# Designing a minibinder against a Ferrovibrio DUF6969 protein

The target is a DUF6969 domain-containing protein from Ferrovibrio.

Target sequence: MNMMANAGTMRLQAMAAAGGEVLKIQQDLAARRSNLVAELLRGEEDFFEQQHYPAGDVFDPQTGAQYYYHAHRNDGREHGHFHVFQRPQFLGEQFEPAKYVKTGVGRCSPKQKIGEHWPRGENALAHIIGVAMDHYGQPIRLFTVNRWVTDETWFAARDVIAMLERFELRHAWPSSPVNRWLNGLLRLFQPEIIDLIRRRDDAVEARGRANPRGDALEDRSLEVTASIDISVERQLRQLRRSLAA

Starting binder: MTAKEAVDIADKLAKEVFKGKEPLNVKDAKKFVNYYKKFFSSLEEMYEYFLKRIEKALSKKDEEESIKDFIERYSGEFFMAVVLKRVLKELAK

Computed backbone of the complex, before any changes:
Amino acid sequence: MNMMANAGTMRLQAMAAAGGEVLKIQQDLAARRSNLVAELLRGEEDFFEQQHYPAGDVFDPQTGAQYYYHAHRNDGREHGHFHVFQRPQFLGEQFEPAKYVKTGVGRCSPKQKIGEHWPRGENALAHIIGVAMDHYGQPIRLFTVNRWVTDETWFAARDVIAMLERFELRHAWPSSPVNRWLNGLLRLFQPEIIDLIRRRDDAVEARGRANPRGDALEDRSLEVTASIDISVERQLRQLRRSLAA
Amino acid sequence: MTAKEAVDIADKLAKEVFKGKEPLNVKDAKKFVNYYKKFFSSLEEMYEYFLKRIEKALSKKDEEESIKDFIERYSGEFFMAVVLKRVLKELAK
């Protein structure tokens, strides 16, 4: 057996372990007649009237991980969604914001400075993934969004993927089960999230080609850049098949 | 039992109930608290906010639930209260 086969198996086993943690957390909450969304929104009624829960987002200054949840009152199947971010400066590596949007004909000198108003330094913030939740607290969709949606600092897909691979929530605020669940979910779906981040850049590049005089990152007609439906149970079944082969 | 007494118990049990993920030193604790203090007029007001959330949770606690299990169930509130207690104690020196 070669090193590549062992490395692949070890990664699949790590994904399965993360999925086991995700299911255990969901099961433990269900045994208490709760779920991930109810657990996150537990407590103060004054927080239900704000667009972000919890107020001030969840931020881990040890790792730079950040997220918030946004509940929609009128959406049919979706109760709301997480937006998950990384602050790259907390990873100790140099990450440079994008200087232009590719148009597919090679690199163009920008006519205008993009990103002058983007968050910088410790405040630089990269969107990793959105996680849509149904009314039963189950994750049903993963998605990526254009820059204007979150007012993030834009990094190329390669850099966002590197941030994803190091993402970790290490503290218990607002809820240890929720934070551990989110860590596990990102591991369990890591290949899918990587693909979505690449498709995010493809969508922005296509919009830039279609409107080369505009700013594709600020184009309000492009909100969700890529999306897939998910099921934790379906992902685990697929993992079990892959590990048995 | 009072919210403060429960927080003191959570502090003593912090390694066990927070799975070793808590801020372990004063510098990290201050950094964590400084991010959130902007939503309050003072650190003391912030601490009282989380004590009040814990007090409300204690009023609904099942007598048969152990204090350790209760603290784990409300880990977020207790994490914030323990961190704030440690920071406020350090600043009072």

All structures and binding effects here are computed predictions, not experimental measurements.

## The faces of binder helices 2 and 4

The first mutant has arginine in place of Gly76, which grazes target residues Ala172 to Ser175, and aspartate in place of Glu77, which forms a salt bridge with target Arg42. Which way, if any, does predicted binding move?

Prediction: Sharply downward. No reliable complex emerges. Arginine may crowd the target loop, and the shorter aspartate may struggle to reach its partner.

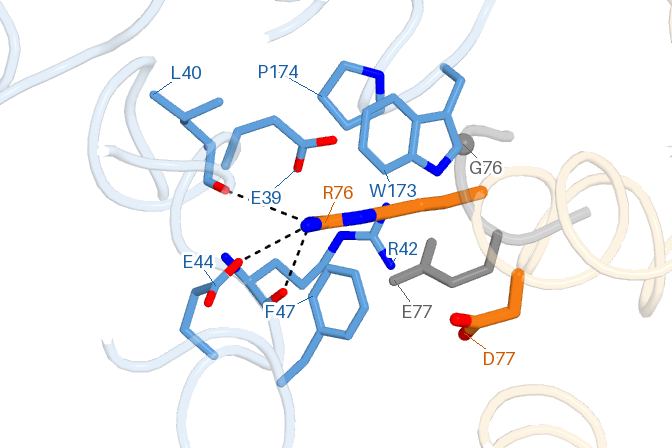
Arginine and aspartate replacing Gly76 and Glu77 near target Arg42 and Trp173, with old side chains gray, new ones orange and target residues blue. Only one of the repeated predictions is pictured each time, with dashes for its possible hydrogen bonds; a bond that most other predictions lack is treated as absent in the text.

Binder Phe32 rests against target Pro61 and His171, and binder Tyr74 against target Arg42. Do arginine in place of Phe32 and threonine in place of Tyr74 enhance modelled affinity over the parent sequence?

Prediction: No, it is greatly diminished. The arginine keeps only Pro61, and threonine hardly reaches Arg42. Lost aromatic packing is a plausible cause.

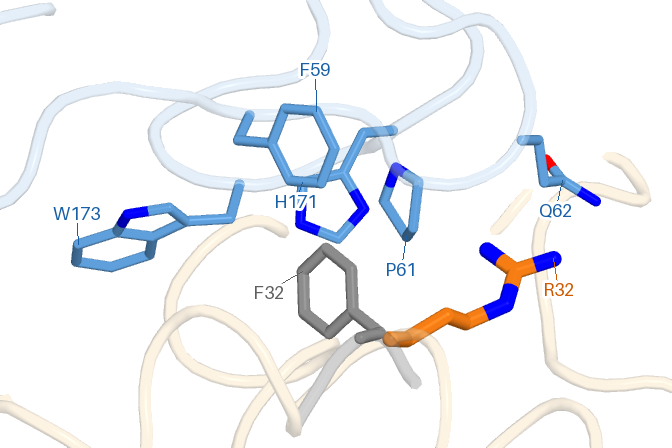
Arginine replacing Phe32 near target Pro61 and His171.

Binder Met80 lies against target Trp173. Does phenylalanine in place of Met80, with leucine in place of Phe32 beside target Pro61 and His171, cost any predicted binding?

Prediction: Yes, it does. Phenylalanine still meets Trp173, but leucine loses His171, and binder Phe79 leaves target Ala172. The rigid new ring may disturb nearby packing.

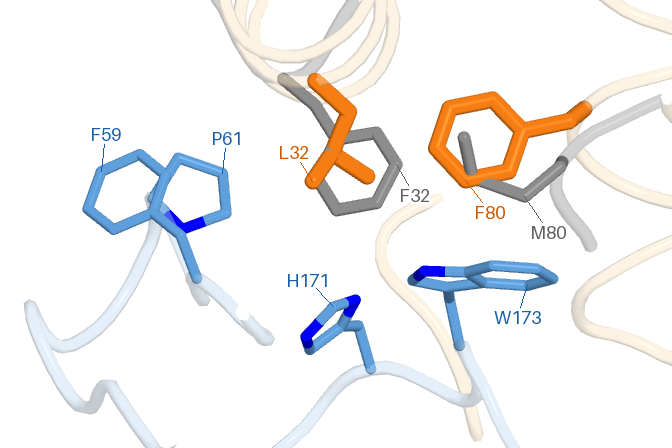
Leucine and phenylalanine replacing Phe32 and Met80 near target Pro61 and Trp173.

Binder Tyr35 hydrogen-bonds to the target backbone at Gly56, and binder Tyr36 does so at Asp57 and Phe59. Is computed binding better with phenylalanine in place of Tyr35 and histidine in place of Tyr36?

Prediction: No, it is worse. Phenylalanine contacts target Phe59 and Gln66. Histidine keeps the Asp57 bond but loses the Phe59 bond and a contact with target Trp173, perhaps because it is shorter.

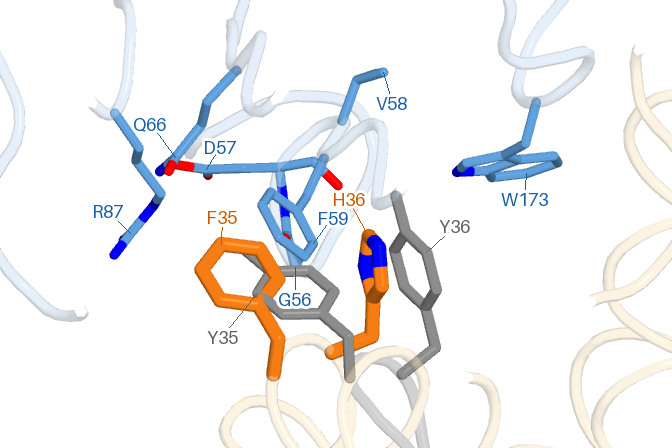
Phenylalanine and histidine replacing Tyr35 and Tyr36 near target Asp57 and Phe59.

## Binder helix 4 and its surroundings

Binder Phe50 and Tyr74 lean on target Trp173 and Arg42, respectively. Is asparagine in place of Phe50, with glutamate in place of Tyr74, an upgrade?

Prediction: No, a large downgrade. Glutamate gains a salt bridge to Arg42, but asparagine only brushes Trp173. The charge pair apparently cannot repay the loss of the rings.

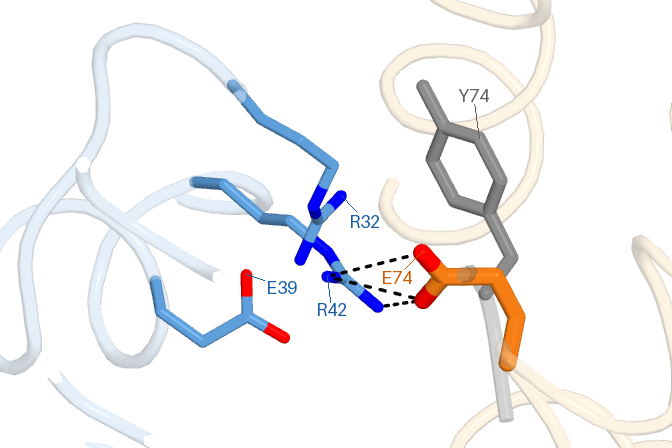
Glutamate replacing Tyr74 near target Arg42.

Binder Tyr35 covers target Gly56 and Phe59, while binder Phe79 covers target His171 and Ala172. Where do threonine in place of Tyr35 and leucine in place of Phe79 take expected binding?

Prediction: Far downward. The binder's placement becomes uncertain, possibly because smaller side chains leave these patches underfilled.

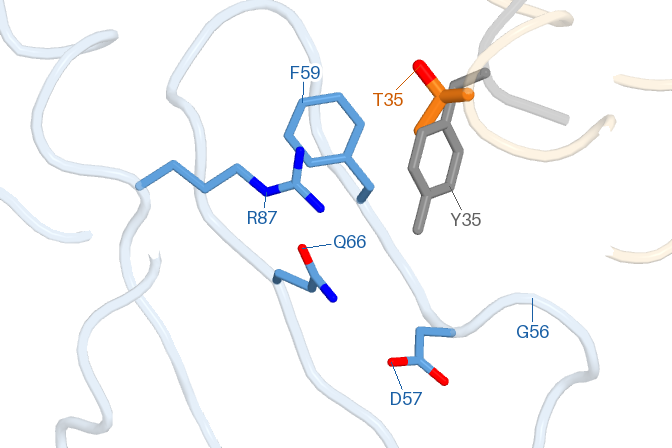
Threonine replacing Tyr35 near target Gly56 and Phe59.

Binder Tyr49 contacts target Phe47, and binder Gly76 skims the target's Trp173 loop. Do leucine in place of Tyr49 and valine in place of Gly76 enhance predicted affinity?

Prediction: No, it is much diminished. No dependable binding arrangement appears. Branched valine may not fit where glycine does, though losing tyrosine could also matter.

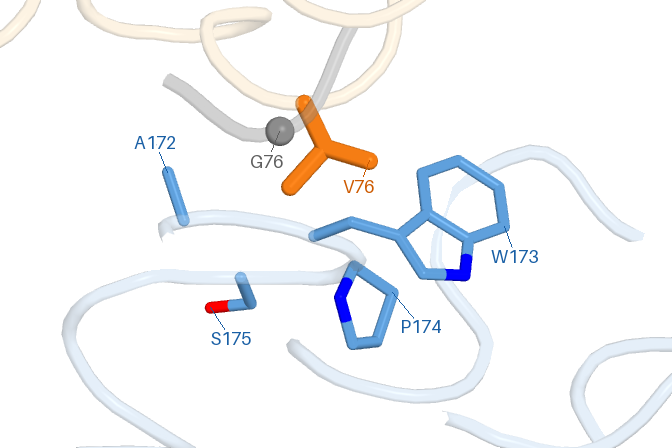
Valine replacing Gly76 near target Trp173 and Pro174.

Binder Lys21 pairs with target Glu168 but lies against the similarly charged target Arg170. Is there a modelled binding cost to leucine in place of both Lys21 and Gly76, the glycine beside target Trp173?

Prediction: Yes, a heavy one. The complex is again uncertain. Every Gly76 replacement shares this result, suggesting there is no room for a side chain, although each comes with another mutation.

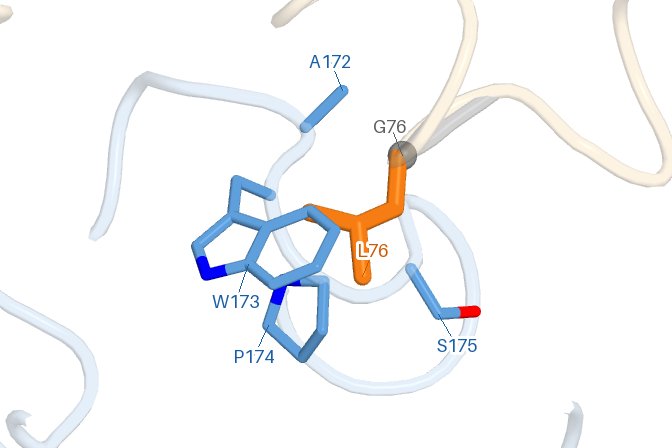
Leucine replacing Gly76 near target Trp173 and Pro174, with the mutant overlaid on the parent's pose.

Binder Asp28 scarcely reaches target Gln62, and binder Ser75 hydrogen-bonds to the backbone of target Ser176. Is predicted binding better with glutamate in place of Asp28 and alanine in place of Ser75?

Prediction: No, it is worse. Glutamate only grazes target Pro61 and Gln62. Alanine lacks the bonding hydroxyl, and its faint contact with target Ala172 probably offers little in return.

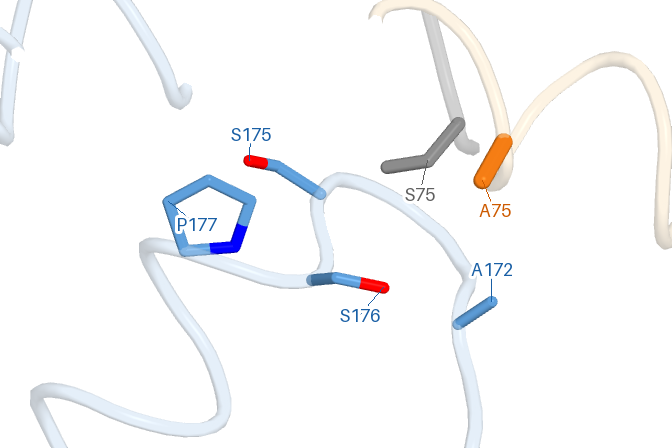
Alanine replacing Ser75 near target Ala172 and Ser176.

## Binder helix 2 and the loop before it

Binder Phe32 touches target Pro61 and His171, and binder Tyr35 bonds to target Gly56. Is leucine in place of Phe32, with phenylalanine in place of Tyr35, an upgrade?

Prediction: Yes, an upgrade, and both mutations enter the parent sequence. Leucine keeps Pro61, while phenylalanine nestles against target Phe59, Gln66 and Arg87. Improved packing may outweigh the lost polar links of binder Lys21, Tyr35 and Ser75. Both mutations appear in earlier losing mutants, which casts suspicion on their partners there, Phe80 and His36.

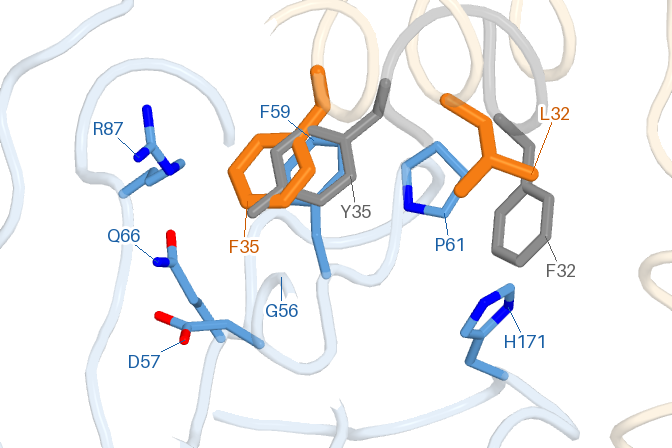
Leucine and phenylalanine replacing Phe32 and Tyr35 near target Phe59, Pro61 and Gln66.

Binder Asp28 now meets target Pro61, while binder Glu77 pairs with target Arg42 and touches target Trp173. Which way do tyrosine in place of Asp28 and arginine in place of Glu77 move computed binding?

Prediction: Steeply downward. No trustworthy complex forms. The reversed charge probably repels Arg42, though tyrosine's bulk may contribute.

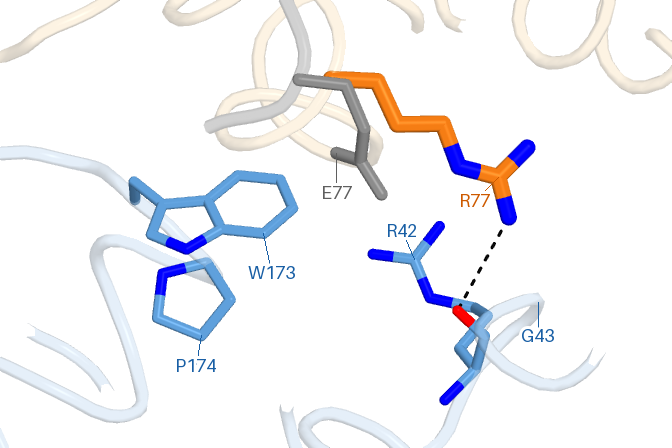
Arginine replacing Glu77 near target Arg42 and Trp173.

Binder Lys21 now only brushes target Arg170 and Ser176, and binder Phe39 rests on target Gly56. Do phenylalanine in place of Lys21 and arginine in place of Phe39 enhance expected affinity?

Prediction: Yes, it is enhanced, and both join the parent sequence. The new ring lies across target Arg170, His171, Ala172, Ser176 and Arg180, while arginine hydrogen-bonds to the backbone of target Ala55. Binder Tyr36 loses its bond to target Phe59. A neutral ring plausibly suits the arginine-flanked patch better than lysine, but either mutation could drive the gain.

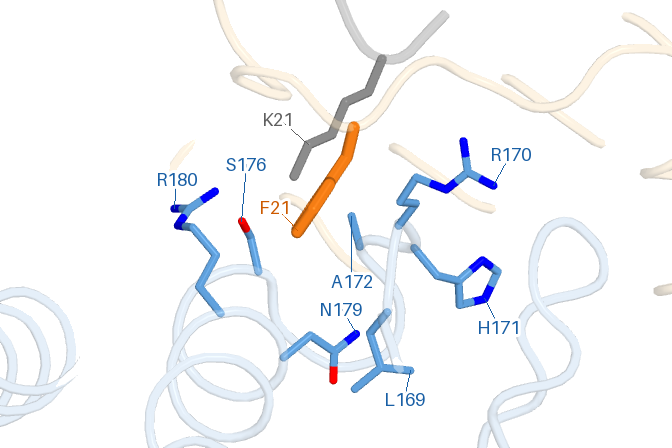
Phenylalanine replacing Lys21 near target Arg170, His171 and Arg180.

Binder Phe35 contacts target Asp57, Phe59 and Gln66, and binder Phe79 contacts target His171 and Ala172. Do leucine in place of Phe35 and aspartate in place of Phe79 cost any predicted binding?

Prediction: Yes, a great deal. Leucine retains only Phe59. Aspartate hydrogen-bonds to His171 and the Ala172 backbone, which may not offset burying a charge and losing aromatic surface.

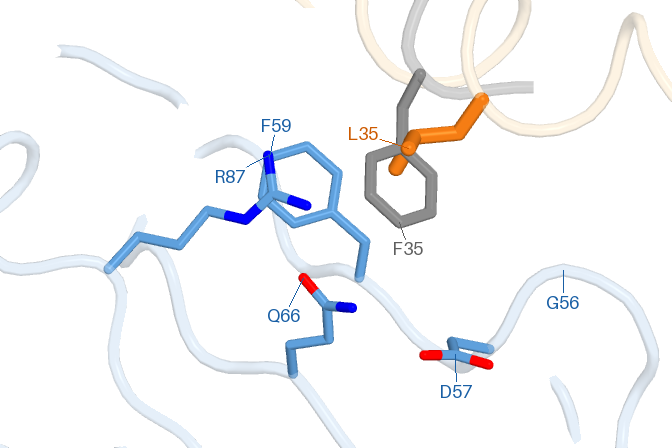
Leucine replacing Phe35 near target Phe59 and Gln66.

## The faces of binder helices 2 and 3

Binder Ala3 has no lasting target contact, while binder Phe50 meets target Trp173. Is modelled binding better with valine in place of Ala3 and tyrosine in place of Phe50?

Prediction: Not better; it is about the same, so the parent sequence stays. Valine makes no steady contact either, and tyrosine keeps Trp173, suggesting that either ring serves.

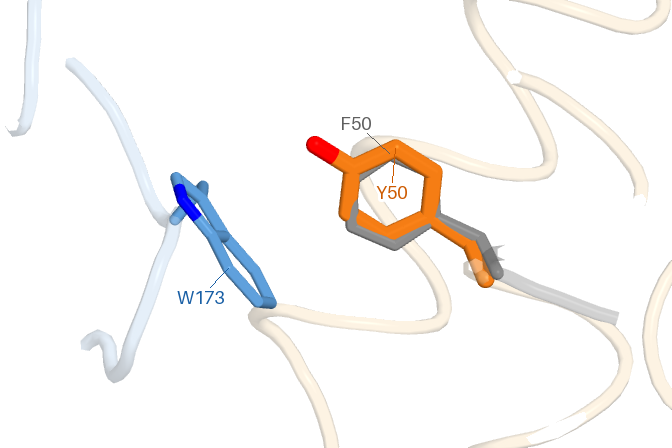
Tyrosine replacing Phe50 near target Trp173.

Binder Asp28 touches target Pro61, and binder Leu32 fits among target Phe59, Pro61 and His171. Is histidine in place of Asp28, with isoleucine in place of Leu32, an upgrade?

Prediction: No, a downgrade. Histidine adds contact with target Gln62, but isoleucine loses Phe59. Branching nearer the backbone may fit this spot less well.

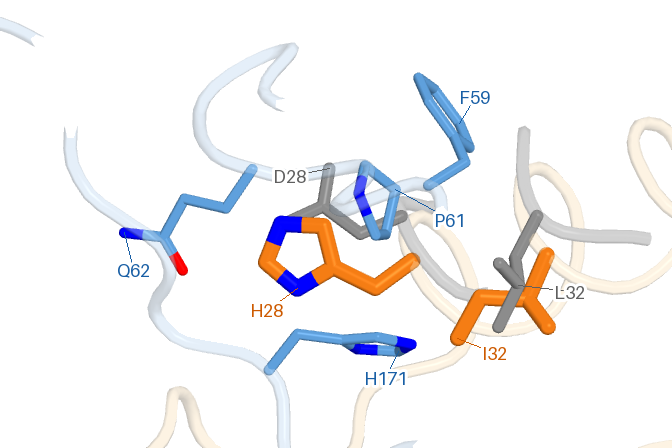
Histidine and isoleucine replacing Asp28 and Leu32 near target Phe59, Pro61 and Gln62.

Binder Arg53 now forms a salt bridge with target Glu44 and lies along target Gly43 and Trp173. Where does predicted binding go with tryptophan in place of Arg53 and methionine in place of Phe35, the ring against target Asp57, Phe59 and Gln66?

Prediction: Far downward. Methionine holds only Phe59, and tryptophan merely skims Gly43. Lost packing and the missing salt bridge may both contribute.

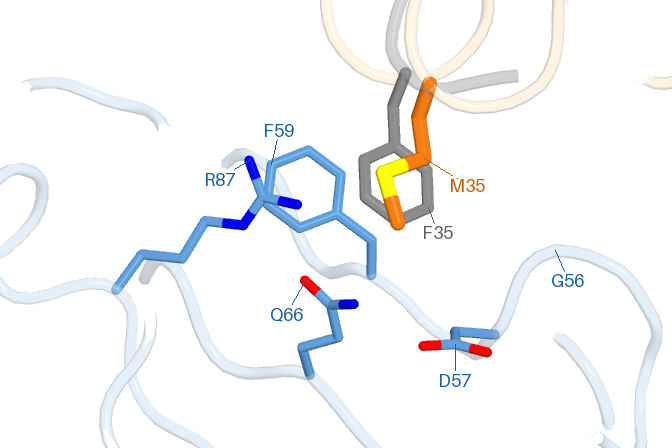
Methionine replacing Phe35 near target Phe59 and Gln66.

Binder Glu22 hardly reaches target Gln62, whereas binder Arg53 pairs with target Glu44. Do serine in place of Glu22 and valine in place of Arg53 enhance computed affinity?

Prediction: No, it is diminished. Serine stays peripheral and valine has no stable target contact, so losing arginine's reach and charge is the likelier cause.

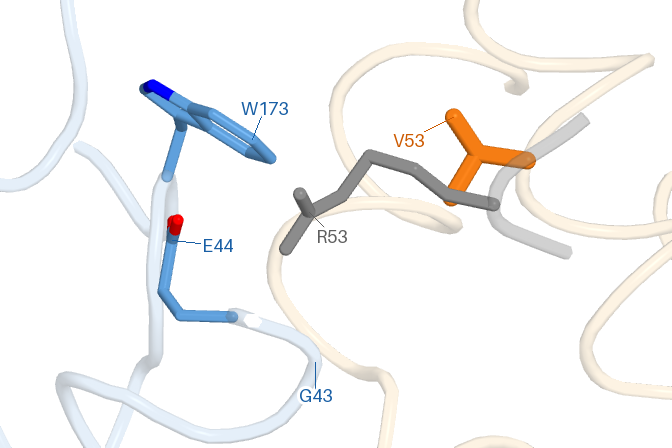
Valine replacing Arg53 near target Gly43, Glu44 and Trp173.

Binder Tyr36 bonds to the backbone of target Asp57, and binder Arg53 spans target Gly43, Glu44 and Trp173. Do histidine in place of Tyr36 and phenylalanine in place of Arg53 cost any expected binding?

Prediction: Yes, it weakens. Histidine touches only target Gly56, phenylalanine keeps only Gly43, and binder Glu77 loses Trp173. The remaining packing seems unable to replace the polar links.

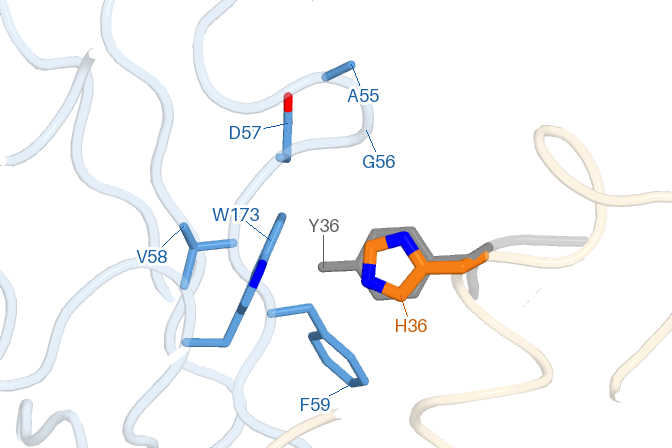
Histidine replacing Tyr36 near target Gly56 and Asp57.

## The whole interface

The best design carries Phe21, Leu32, Phe35 and Arg39. It is predicted to bind far better than the starting binder, with a confidently modelled interface.

Final sequence: MTAKEAVDIADKLAKEVFKGFEPLNVKDAKKLVNFYKKRFSSLEEMYEYFLKRIEKALSKKDEEESIKDFIERYSGEFFMAVVLKRVLKELAK

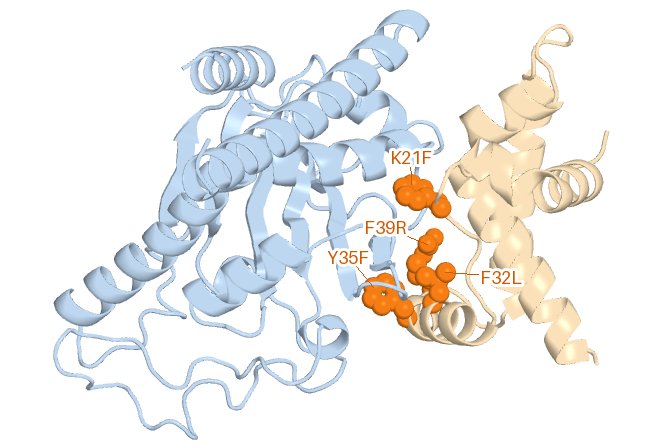
The final complex, with the target pale blue, the binder pale orange and the changed side chains as orange spheres.

Along the target's Ala55 to Gln66 stretch, the predictions favor a binder with leucine at 32 and phenylalanine at 35 for packing, plus tyrosine at 36 and arginine at 39 to reach the backbone. Around the target's Trp173 loop, they favor aromatic rings at binder positions 21, 50 and 79, flexible methionine at 80 and glycine at 76. Binder Arg53 and Glu77 supply opposite charges for target Glu44 and Arg42, with binder Tyr74 also resting against Arg42.

Because the mutations come in pairs, these individual preferences are inferences. The predictions argue against adding a side chain at binder position 76, giving up rings at 35, 50, 74 or 79, and disturbing the salt bridges at 53 and 77.